# Editing an antibody Fv against a bacterial DUF3761 domain-containing protein

The target was a bacterial DUF3761 domain-containing protein: MSVAAQTPAAQPVAKQGACPSGYHSSGNYCTPSSANARFALPHVGSCPSGYHTSGAYCLASSGGAKAAIVKSGSCPSGYHTSGAYCLRN

The starting Fv, with heavy (H:) and light (L:) chains each numbered sequentially: VH: QVKLVQSGAEVKKPGASVKVSCKASGYTITFYFIAWVRQAPGQGLEWIGEILALDSHKNYAQKFQGRATMTADTSTSTVYMELSSLRSEDTAVYYCARAWSLEVEGAVWGQGTTVTVSS VL: DIQMTQSPSSLSASVGDRVTITCQASQDIDDDINWYQQKPGKAPKLLIYYASDLQSGVPSRFSGSGSGTDYTFTISSLQPEDIATYYCQQGHTPPPTFGGGTKVEIK

Computed backbone of the complex, before any changes:
């Protein structure tokens, strides 16, 4: 039973002031500057396991961090609650 | 569901240019890098560069800087790679690929486009 | 650029044998290494990512291990359908770079 999953490819995140490391400003987004960028989320509470605070964002600490999304109601199938976030099982 | 479909084989003379297309379906190309990788006959894999369609942000391997040009057309979900000043050592299969997404673990690769450069 | 030294360049083994392929990176890549299988005329297929994580749908006979600069890919019991060339690839430091490949054949 393998449960390990890495973060998905980094994607644009809504800009909240300065962009996190590895991202550049592009309109209303902080946009990854390369496919190597770490996955980022808005900082809306304590960052989920595998992420650290970077300004207004939670930034994956490694490529091995699990996928996470900001919690809005119940977490989707395949995710569990982690504070203000849903974290991939 | 997620597919990358590339244009057909090309035969070129030295000094010419080639433009290879990569059409995506099953996802929105705007938000993900598409990379280009090539493989000469009997050889390994070589990364050429990548493009993010949202803002046309591009990174090229140093070896290809000045010769490779990537573009994206979000209205057709298509990415292009053009290689200029072709030489015989540019003979290779050219692949487009993208990293895995939240719904699917694993990279998605196009089927490859054979480019042959010969006199 | 990070150099990925893959060995051996080729090997022959019998069905059921354990096959081991190694990659050495020119610097620490923090487990950011993928392993691909490529059959003739086909695009590479991802088998292992982040050193040891098995891609969905990949048989459990495939595994990866290692750390730092030294990484290993293993087929625990070689099957006829595993005839292919295998590549490692680091994703730690741009540009991504590949090992030279290992051609696996059945003897």
């Amino acid at each position: 039973m393998s449960v390990a999953a890495q973060t998905p490819a980094a994607q644009p995140v809504a800009k909240q002031g300065a962009c996190p490391s590895g991202y550049h400003s592009s309109g209303n987004y902080c946009t990854p500057s390369s496919a190597n960028a770490r996955f980022a989320l808005p900082h809306v509470g304590s960052c989920p396991s595998g992420y650290h605070t970077s300004g207004a964002y939670c930034l994956a600490s490694s490529g091995g961090a699990k996928a996470a999304i900001v919690k809005s109601g119940s977490c989707p199938s395949g995710y569990h609650t982690s504070g203000a976030y849903c974290l991939r099982n | 569901q997620v597919k990358l479909v590339q244009s057909g084989a090309e035969v070129k003379k030295p000094g010419a240019s080639v433009k290879v297309s990569c059409k995506a379906s099953g996802y929105t190309i705007t938000f993900y890098f598409i990379a280009w990788v090539r493989q000469a006959p009997g050889q390994g894999l070589e990364w050429i560069g990548e493009i993010l369609a949202l803002d046309s942000h591009k990174n090229y391997a140093q070896k290809f800087q000045g010769r490779a040009t990537m573009t994206a057309d979000t209205s057709t979900s298509t990415v292009y790679m053009e290689l200029s000043s072709l030489r015989s050592e540019d003979t290779a299969v050219y692949y487009c690929a993208r990293a895995w997404s939240l719904e699917v673990e694993g990279a998605v690769w196009g089927q490859g486009t054979t480019v042959t450069v010969s006199s | 650029d990070i150099q990925m030294t893959q060995s051996p360049s080729s090997l022959s083994a019998s069905v059921g044998d354990r096959v081991t392929i190694t990659c050495q990176a020119s610097q620490d890549i923090d487990d950011d290494i993928n392993w691909y299988q490529q059959k003739p005329g086909k695009a590479p297929k991802l088998l292992i990512y982040y050193a040891s994580d098995l891609q969905s749908g990949v048989p459990s006979r495939f595994s990866g291990s290692g750390s730092g600069t030294d990484y290993t890919f293993t087929i625990s019991s070689l099957q006829p359908e595993d005839i292919a060339t295998y590549y490692c690839q680091q994703g730690h430091t741009p540009p991504p770079t590949f090992g030279g490949g290992t051609k696996v054949e059945i003897k």

All structures and binding outcomes here were predicted by a model, and none was measured in an assay.

## Round 1: H: phenylalanine 33 to leucine, H: leucine 102 to isoleucine

H:Phe33 in CDR-H1 lay against the target's Pro32, Ser33, Ser34 and Ala35, while H:Leu102 in CDR-H3 touched target Pro8. What these edits did, basically, was sharply reduce predicted binding. The model could no longer place the Fv reliably. Losing the flat ring may have mattered, but neither edit could be blamed alone.

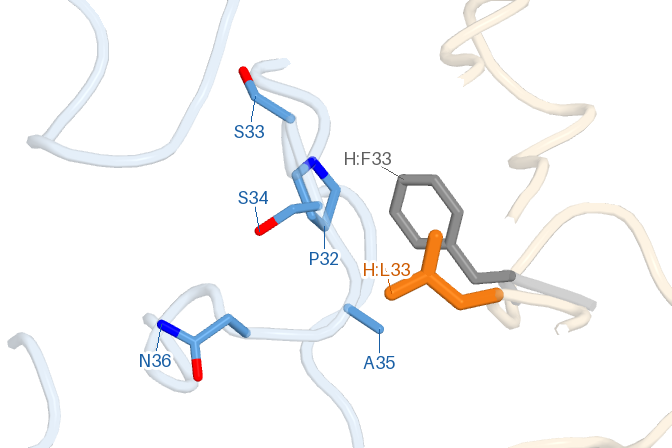
H: phenylalanine 33 to leucine, overlaid on the earlier pose, with the old side chain gray, the new one orange and target Pro32 through Asn36 blue. Throughout, dashed lines are the polar contacts of just the one model drawn; the description keeps to bonds found in a majority of the models.

## Round 2: H: leucine 52 to tyrosine

H:Leu52 in CDR-H2 rested on target Thr31. According to the prediction, the tyrosine variant bound worse than the incumbent, still the starting design. The ring met target Pro32 instead and the pose shifted, costing hydrogen bonds to target Gln11 and Ser26 and the contact of H:Leu54 with target Pro12. Tyrosine was probably too bulky for this spot.

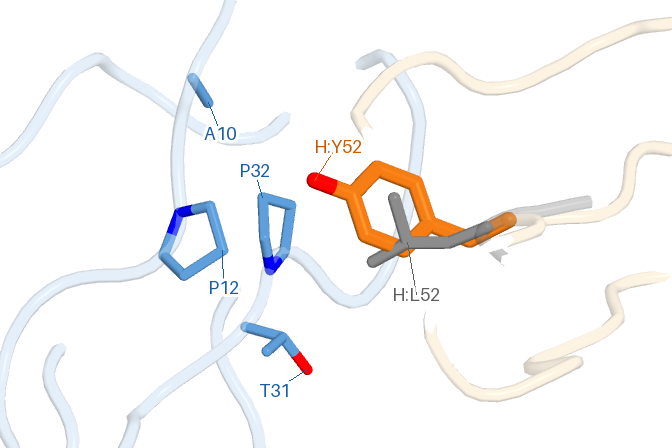
H: leucine 52 to tyrosine, near target Pro12, Thr31 and Pro32.

## Round 3: L: proline 94 to leucine

L:Pro94 in CDR-L3 sat against target Asn36. Predicted binding under this edit was severely impaired, and no dependable pose emerged. Proline restricts the backbone, so it may have shaped the loop that also hydrogen-bonded to Asn36 through L:His92.

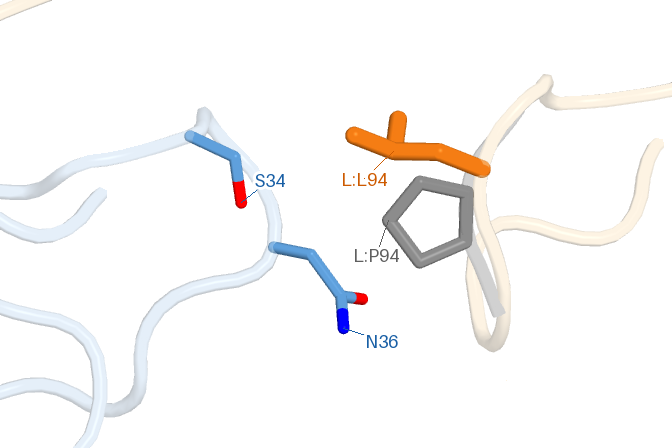
L: proline 94 to leucine, overlaid on the earlier pose beside target Ser34 and Asn36.

## Round 4: H: serine 101 to tyrosine

H:Ser101 in CDR-H3 only grazed target Pro8. What tyrosine did was boost predicted binding, and this variant became the incumbent. The ring lay along target Ala9, Ala10 and Gln11. Covering that stretch apparently outweighed the loss of the hydrogen bond from H:Tyr32 to Gln11.

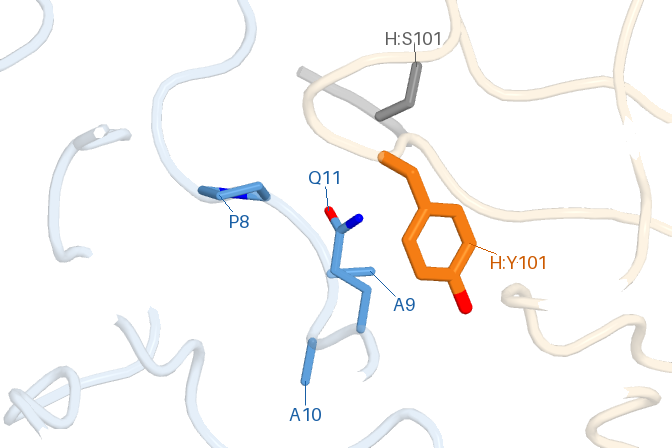
H: serine 101 to tyrosine, alongside target Pro8 through Gln11.

## Round 5: H: phenylalanine 33 to glycine

In the new incumbent, H:Phe33 touched target Pro32, Ser34 and Ala35. The glycine variant was predicted to bind far worse, and its placement was uncertain. Glycine removes the side chain and loosens the backbone, which likely left that target segment unsupported.

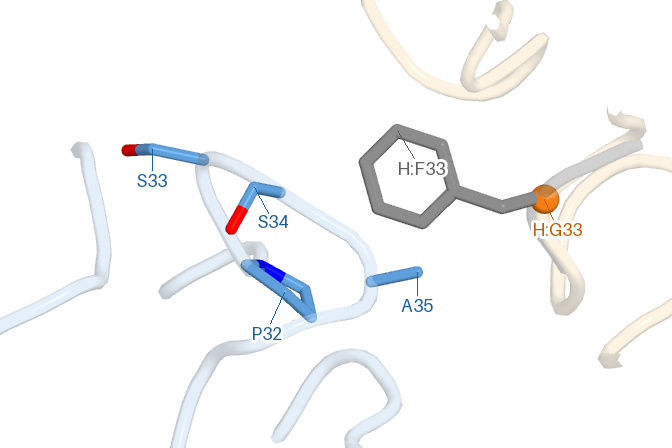
H: phenylalanine 33 to glycine, overlaid on the earlier pose with target Pro32 through Ala35.

## Round 6: H: leucine 52 to lysine

H:Leu52 still contacted target Thr31. Modelled binding with lysine there was badly impaired, and the complex had no trustworthy pose. A plausible reason was the cost of partly burying a charge where a nonpolar side chain had met an uncharged threonine.

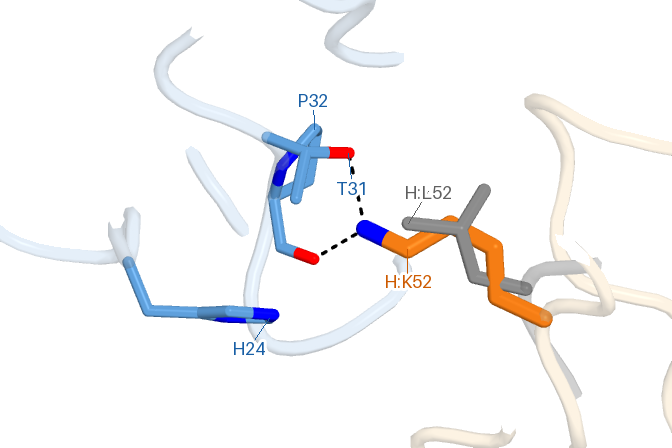
H: leucine 52 to lysine, near target His24, Thr31 and Pro32.

## Round 7: L: tyrosine 49 to alanine, L: serine 56 to aspartate

The framework residue L:Tyr49 leaned on target Ala5 and Gln6 and hydrogen-bonded to their backbone. L:Ser56 in CDR-L2 just brushed target Val3. What the pair did was raise predicted binding, so both edits were carried forward.

Neither new residue kept a steady hold on the target, but L:Asp53 now touched target Ala5. Removing the ring may have let the target's N-terminal stretch settle differently, although the added charge could also have contributed.

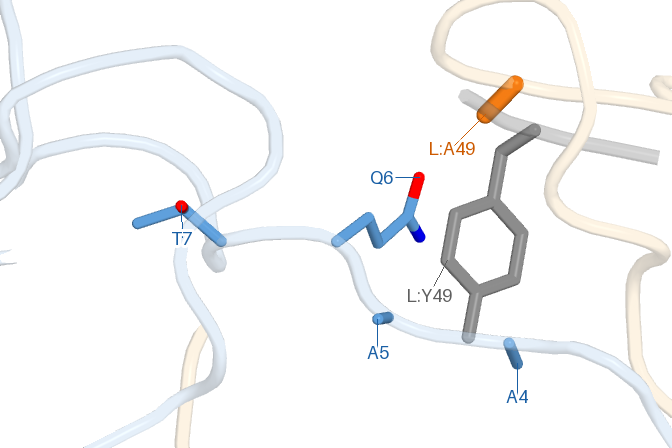
L: tyrosine 49 to alanine, beside target Ala4 through Thr7.

## Round 8: H: phenylalanine 31 to leucine

H:Phe31 in CDR-H1 bridged target Pro12 and Tyr29. According to the model, the leucine variant bound worse than the incumbent. It kept Pro12 but lost Tyr29, and L:Asp53 came away from target Ala5. Spanning both target rings seemed to require phenylalanine's longer, flatter side chain.

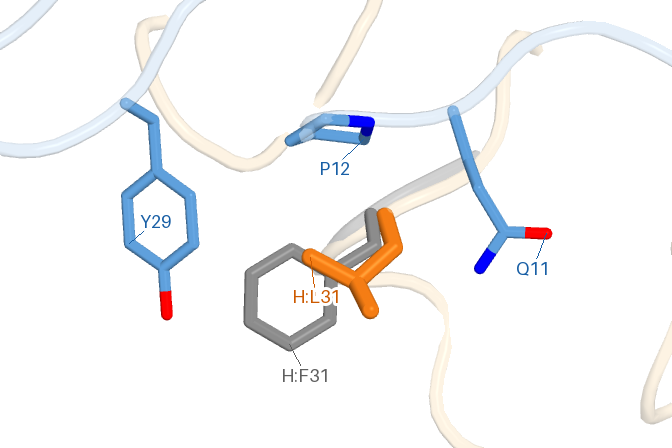
H: phenylalanine 31 to leucine, with target Gln11, Pro12 and Tyr29.

## Round 9: H: phenylalanine 31 to valine, H: leucine 102 to methionine

H:Phe31 touched target Pro12 and Tyr29, and H:Leu102 by now sat among target Pro8, Phe39 and Ile69. Computed binding under these edits was greatly impaired.

Methionine kept leucine's partners and added target Ala67, but valine reached only Pro12. H:Leu52 also lost target Thr31, and H:Leu54 lost Pro12. The loosening around H:31 echoed the previous round, though methionine's share could not be separated out.

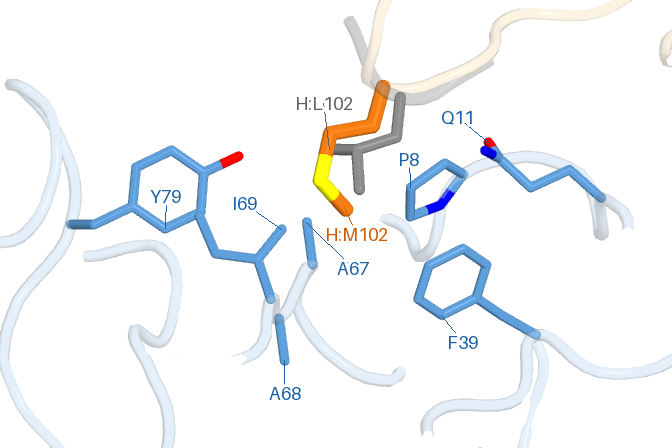
H: leucine 102 to methionine, among target Pro8, Phe39, Ala67 and Ile69.

## Round 10: H: phenylalanine 33 to tyrosine

This edit added a hydroxyl to the ring facing target Pro32, Ser34 and Ala35. What it did, basically, was leave predicted binding about where it was, so the incumbent stayed. Tyrosine kept the packing and added hydrogen bonds to the backbone of target Pro32, Ser33 and Ser34. Those bonds may only have repaid the cost of taking the polar groups out of water.

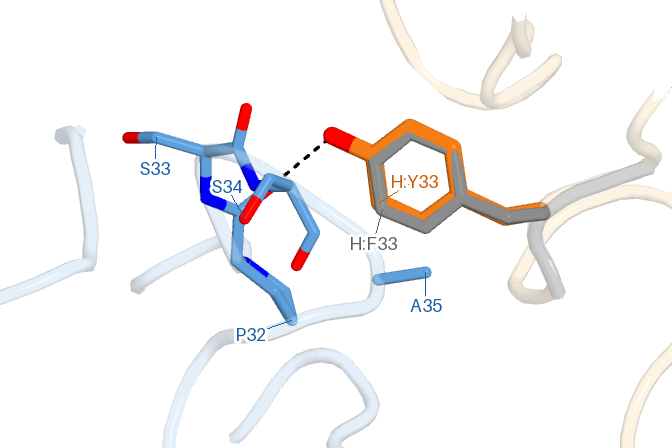
H: phenylalanine 33 to tyrosine, facing target Pro32 through Ala35.

## Round 11: H: histidine 57 to tyrosine, H: tryptophan 100 to leucine

H:His57 in CDR-H2 touched target His24 and Ser33 and hydrogen-bonded to the latter's backbone. H:Trp100 in CDR-H3 covered target Gln6, Thr7 and Pro8, with a backbone-to-backbone hydrogen bond to target Ala9. The prediction had this variant binding far worse than the incumbent.

Tyrosine retained histidine's packing without its hydrogen bond, leucine kept only the Ala9 bond, and L:Asp53 lost target Ala5. The missing bond to Ser33 was one possible cause, but the paired edits left that unresolved.

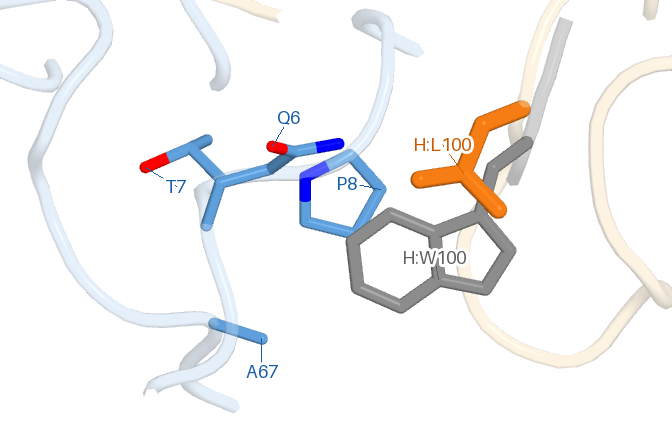
H: tryptophan 100 to leucine, near target Gln6, Thr7, Pro8 and Ala67.

## Round 12: H: glutamate 103 to serine

H:Glu103 in CDR-H3 had no persistent contact with the target. Predicted binding with serine in its place was impaired. Serine made no lasting contact either, so the contacts did not explain the result.

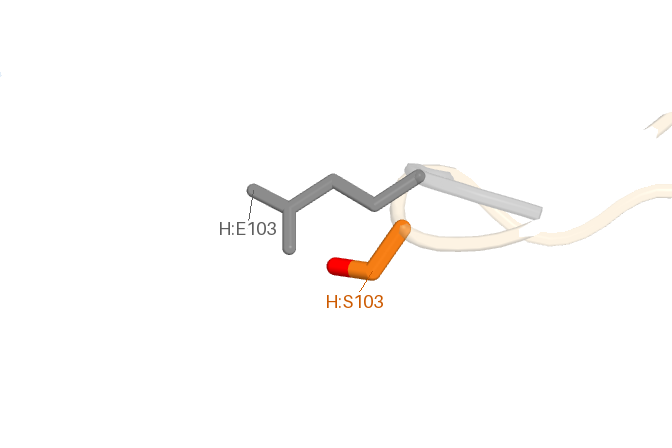
H: glutamate 103 to serine, with no target residue near enough to draw.

## Round 13: H: phenylalanine 31 to leucine, H: tryptophan 100 to arginine

These edits replaced the ring on target Pro12 and Tyr29 and the ring over target Gln6 through Pro8. What they did together was reduce predicted binding.

Leucine again lost Tyr29, and arginine held only the backbone bond to target Ala9. H:Leu102 also parted from target Phe39, and L:Asp53 from target Ala5. Since the leucine edit had hurt on its own, the drop said little about arginine.

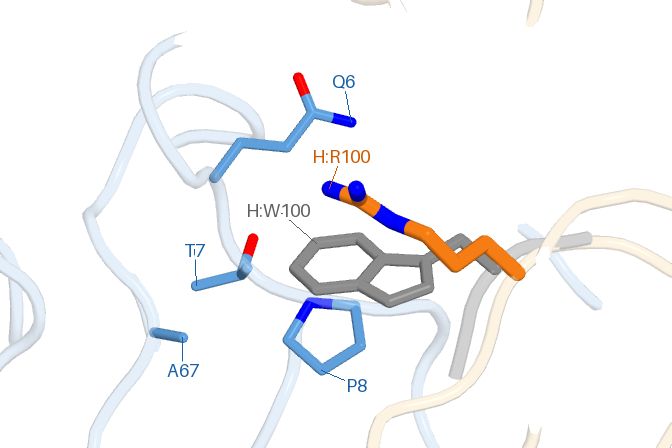
H: tryptophan 100 to arginine, near target Gln6, Thr7, Pro8 and Ala67.

## Round 14: H: phenylalanine 33 to histidine

H:Phe33 still rested on target Pro32, Ser34 and Ala35. According to the prediction, the histidine variant bound far worse than the incumbent. It touched the same residues, so the contacts alone offered no explanation. Given that tyrosine was tolerated, the site probably preferred a larger, less polar ring than histidine's.

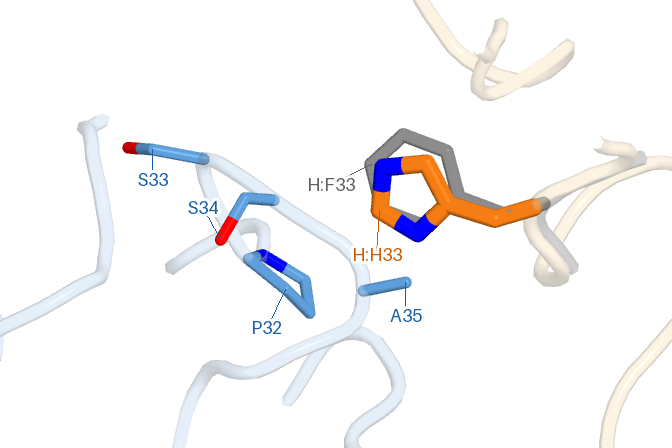
H: phenylalanine 33 to histidine, against target Pro32 through Ala35.

## Round 15: H: tryptophan 100 to serine

H:Trp100 lay over target Gln6, Thr7 and Pro8 while its backbone bonded to target Ala9. Predicted binding under this edit was improved, and the variant became the incumbent.

Serine kept only the backbone bond, and L:Asp53 lost target Ala5, so no new contact accounted for the gain. Perhaps the bulky ring had crowded or constrained this stretch of the target, and the backbone bond was the useful part.

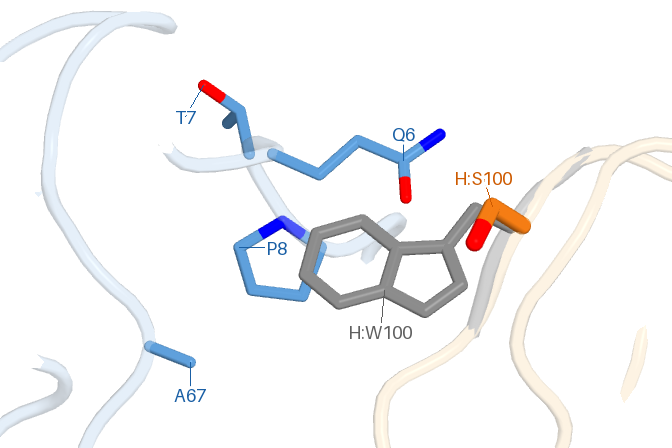
H: tryptophan 100 to serine, near target Gln6, Thr7, Pro8 and Ala67.

## Round 16: H: leucine 52 to tyrosine

This edit recurred on the updated incumbent, where H:Leu52 still met target Thr31. What it did here was cut predicted binding steeply.

Tyrosine again moved to target Pro32 and shifted the pose. CDR-H1 gained contacts with target Ala9, Gln11 and Ser33, but H:Phe31 lost target Tyr29, H:Glu50 its packing against target Ala35, and H:Leu54 target Pro12. As before, the ring seemed to fit only by displacing its neighbours.

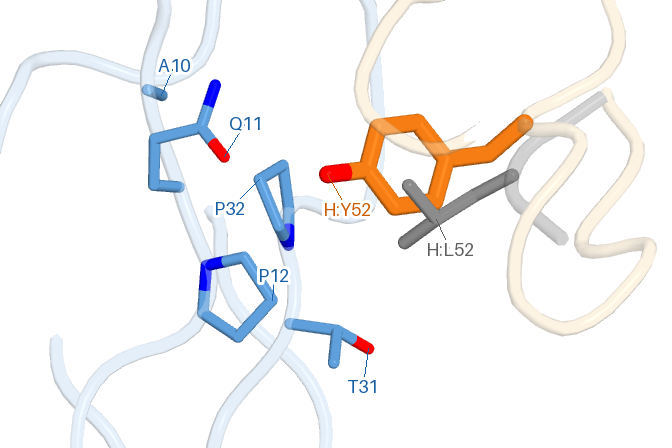
H: leucine 52 to tyrosine, with target Gln11, Pro12, Thr31 and Pro32.

## Round 17: H: serine 100 to tyrosine

H:Ser100 made just the backbone bond to target Ala9. The tyrosine variant was predicted to bind worse than the incumbent. It kept that bond and restored the contacts with target Gln6, Thr7 and Pro8, while H:Glu50 stopped packing against target Ala35. This supported the idea that a large ring here cost more than its contacts returned.

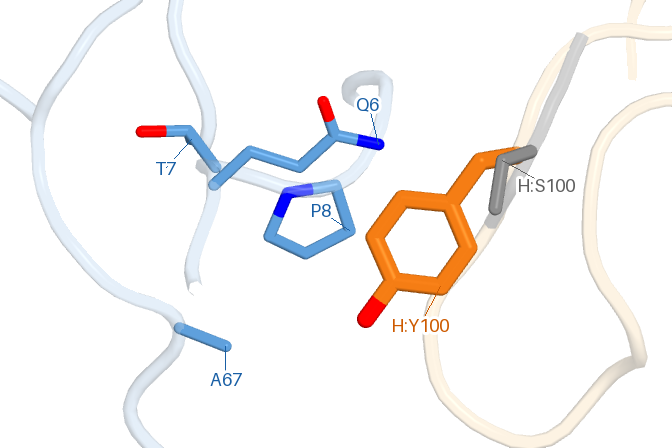
H: serine 100 to tyrosine, near target Gln6, Thr7, Pro8 and Ala67.

## Round 18: H: phenylalanine 33 to tyrosine, H: leucine 102 to threonine

H:Phe33 contacted target Pro32, Ser34 and Ala35, and H:Leu102 touched target Pro8 and Ile69. Modelled binding under the pair was heavily impaired.

Tyrosine again hydrogen-bonded to the target backbone, and packing extended to target Ser33 and, through H:Glu50, Ser34. Threonine held no steady contact. Because tyrosine alone had been neutral on an earlier incumbent, losing leucine's hydrophobic packing was the likelier cause.

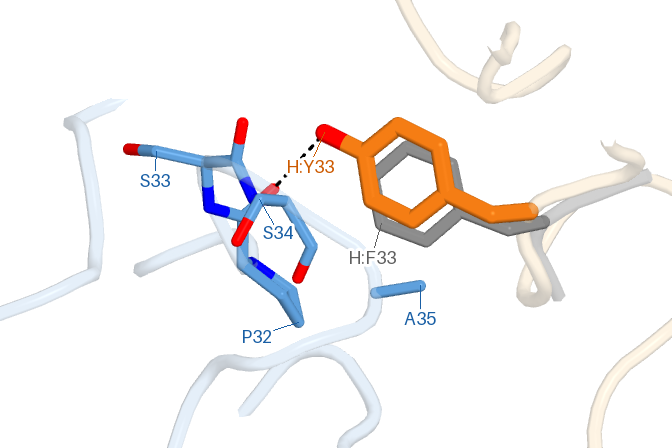
H: phenylalanine 33 to tyrosine, beside target Pro32 through Ala35.

## The final design and what the predictions favored

The best design came from round 15 and was predicted to bind far better than the start, with a confidently modelled interface. It carried H: serine 101 to tyrosine, L: tyrosine 49 to alanine, L: serine 56 to aspartate and H: tryptophan 100 to serine.

Its sequence: VH: QVKLVQSGAEVKKPGASVKVSCKASGYTITFYFIAWVRQAPGQGLEWIGEILALDSHKNYAQKFQGRATMTADTSTSTVYMELSSLRSEDTAVYYCARASYLEVEGAVWGQGTTVTVSS VL: DIQMTQSPSSLSASVGDRVTITCQASQDIDDDINWYQQKPGKAPKLLIAYASDLQDGVPSRFSGSGSGTDYTFTISSLQPEDIATYYCQQGHTPPPTFGGGTKVEIK

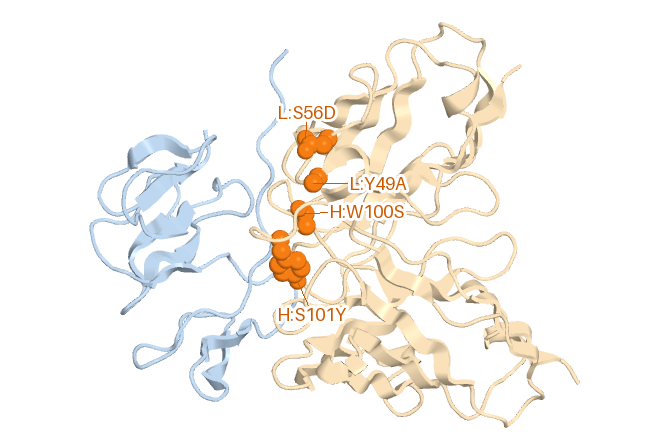
The final complex, with the target pale blue, the binder pale orange and side chains that differ from the start as orange spheres.

Around target Pro12 and Tyr29 through Ala35, the predictions favored closely fitted nonpolar side chains: phenylalanine at H:31, phenylalanine or tyrosine at H:33, and leucine at H:52. H:Leu54 added packing, while H:Glu50, H:Asp55, H:His57 and H:Asn59 supplied hydrogen bonds, though none of these was edited alone. On the light chain, proline was preferred at L:94 beside target Asn36, and the unedited L:Tyr50 covered target Gly63 and Gly64.

Along the target's N-terminal stretch, the model favored a small residue at H:100 bonding to Ala9 through its backbone, tyrosine at H:101 against Ala9 and Gln11, and leucine at H:102 between target Pro8 and Ile69. It also preferred glutamate at H:103, which hydrogen-bonded to target Gln11 in the final complex. L:Ala49 and L:Asp56 were favored as a pair.

The predictions argued against smaller side chains at H:31 or H:33, a bulky ring or positive charge at H:52, a large aromatic at H:100, leucine at L:94 and, probably, a short polar residue at H:102.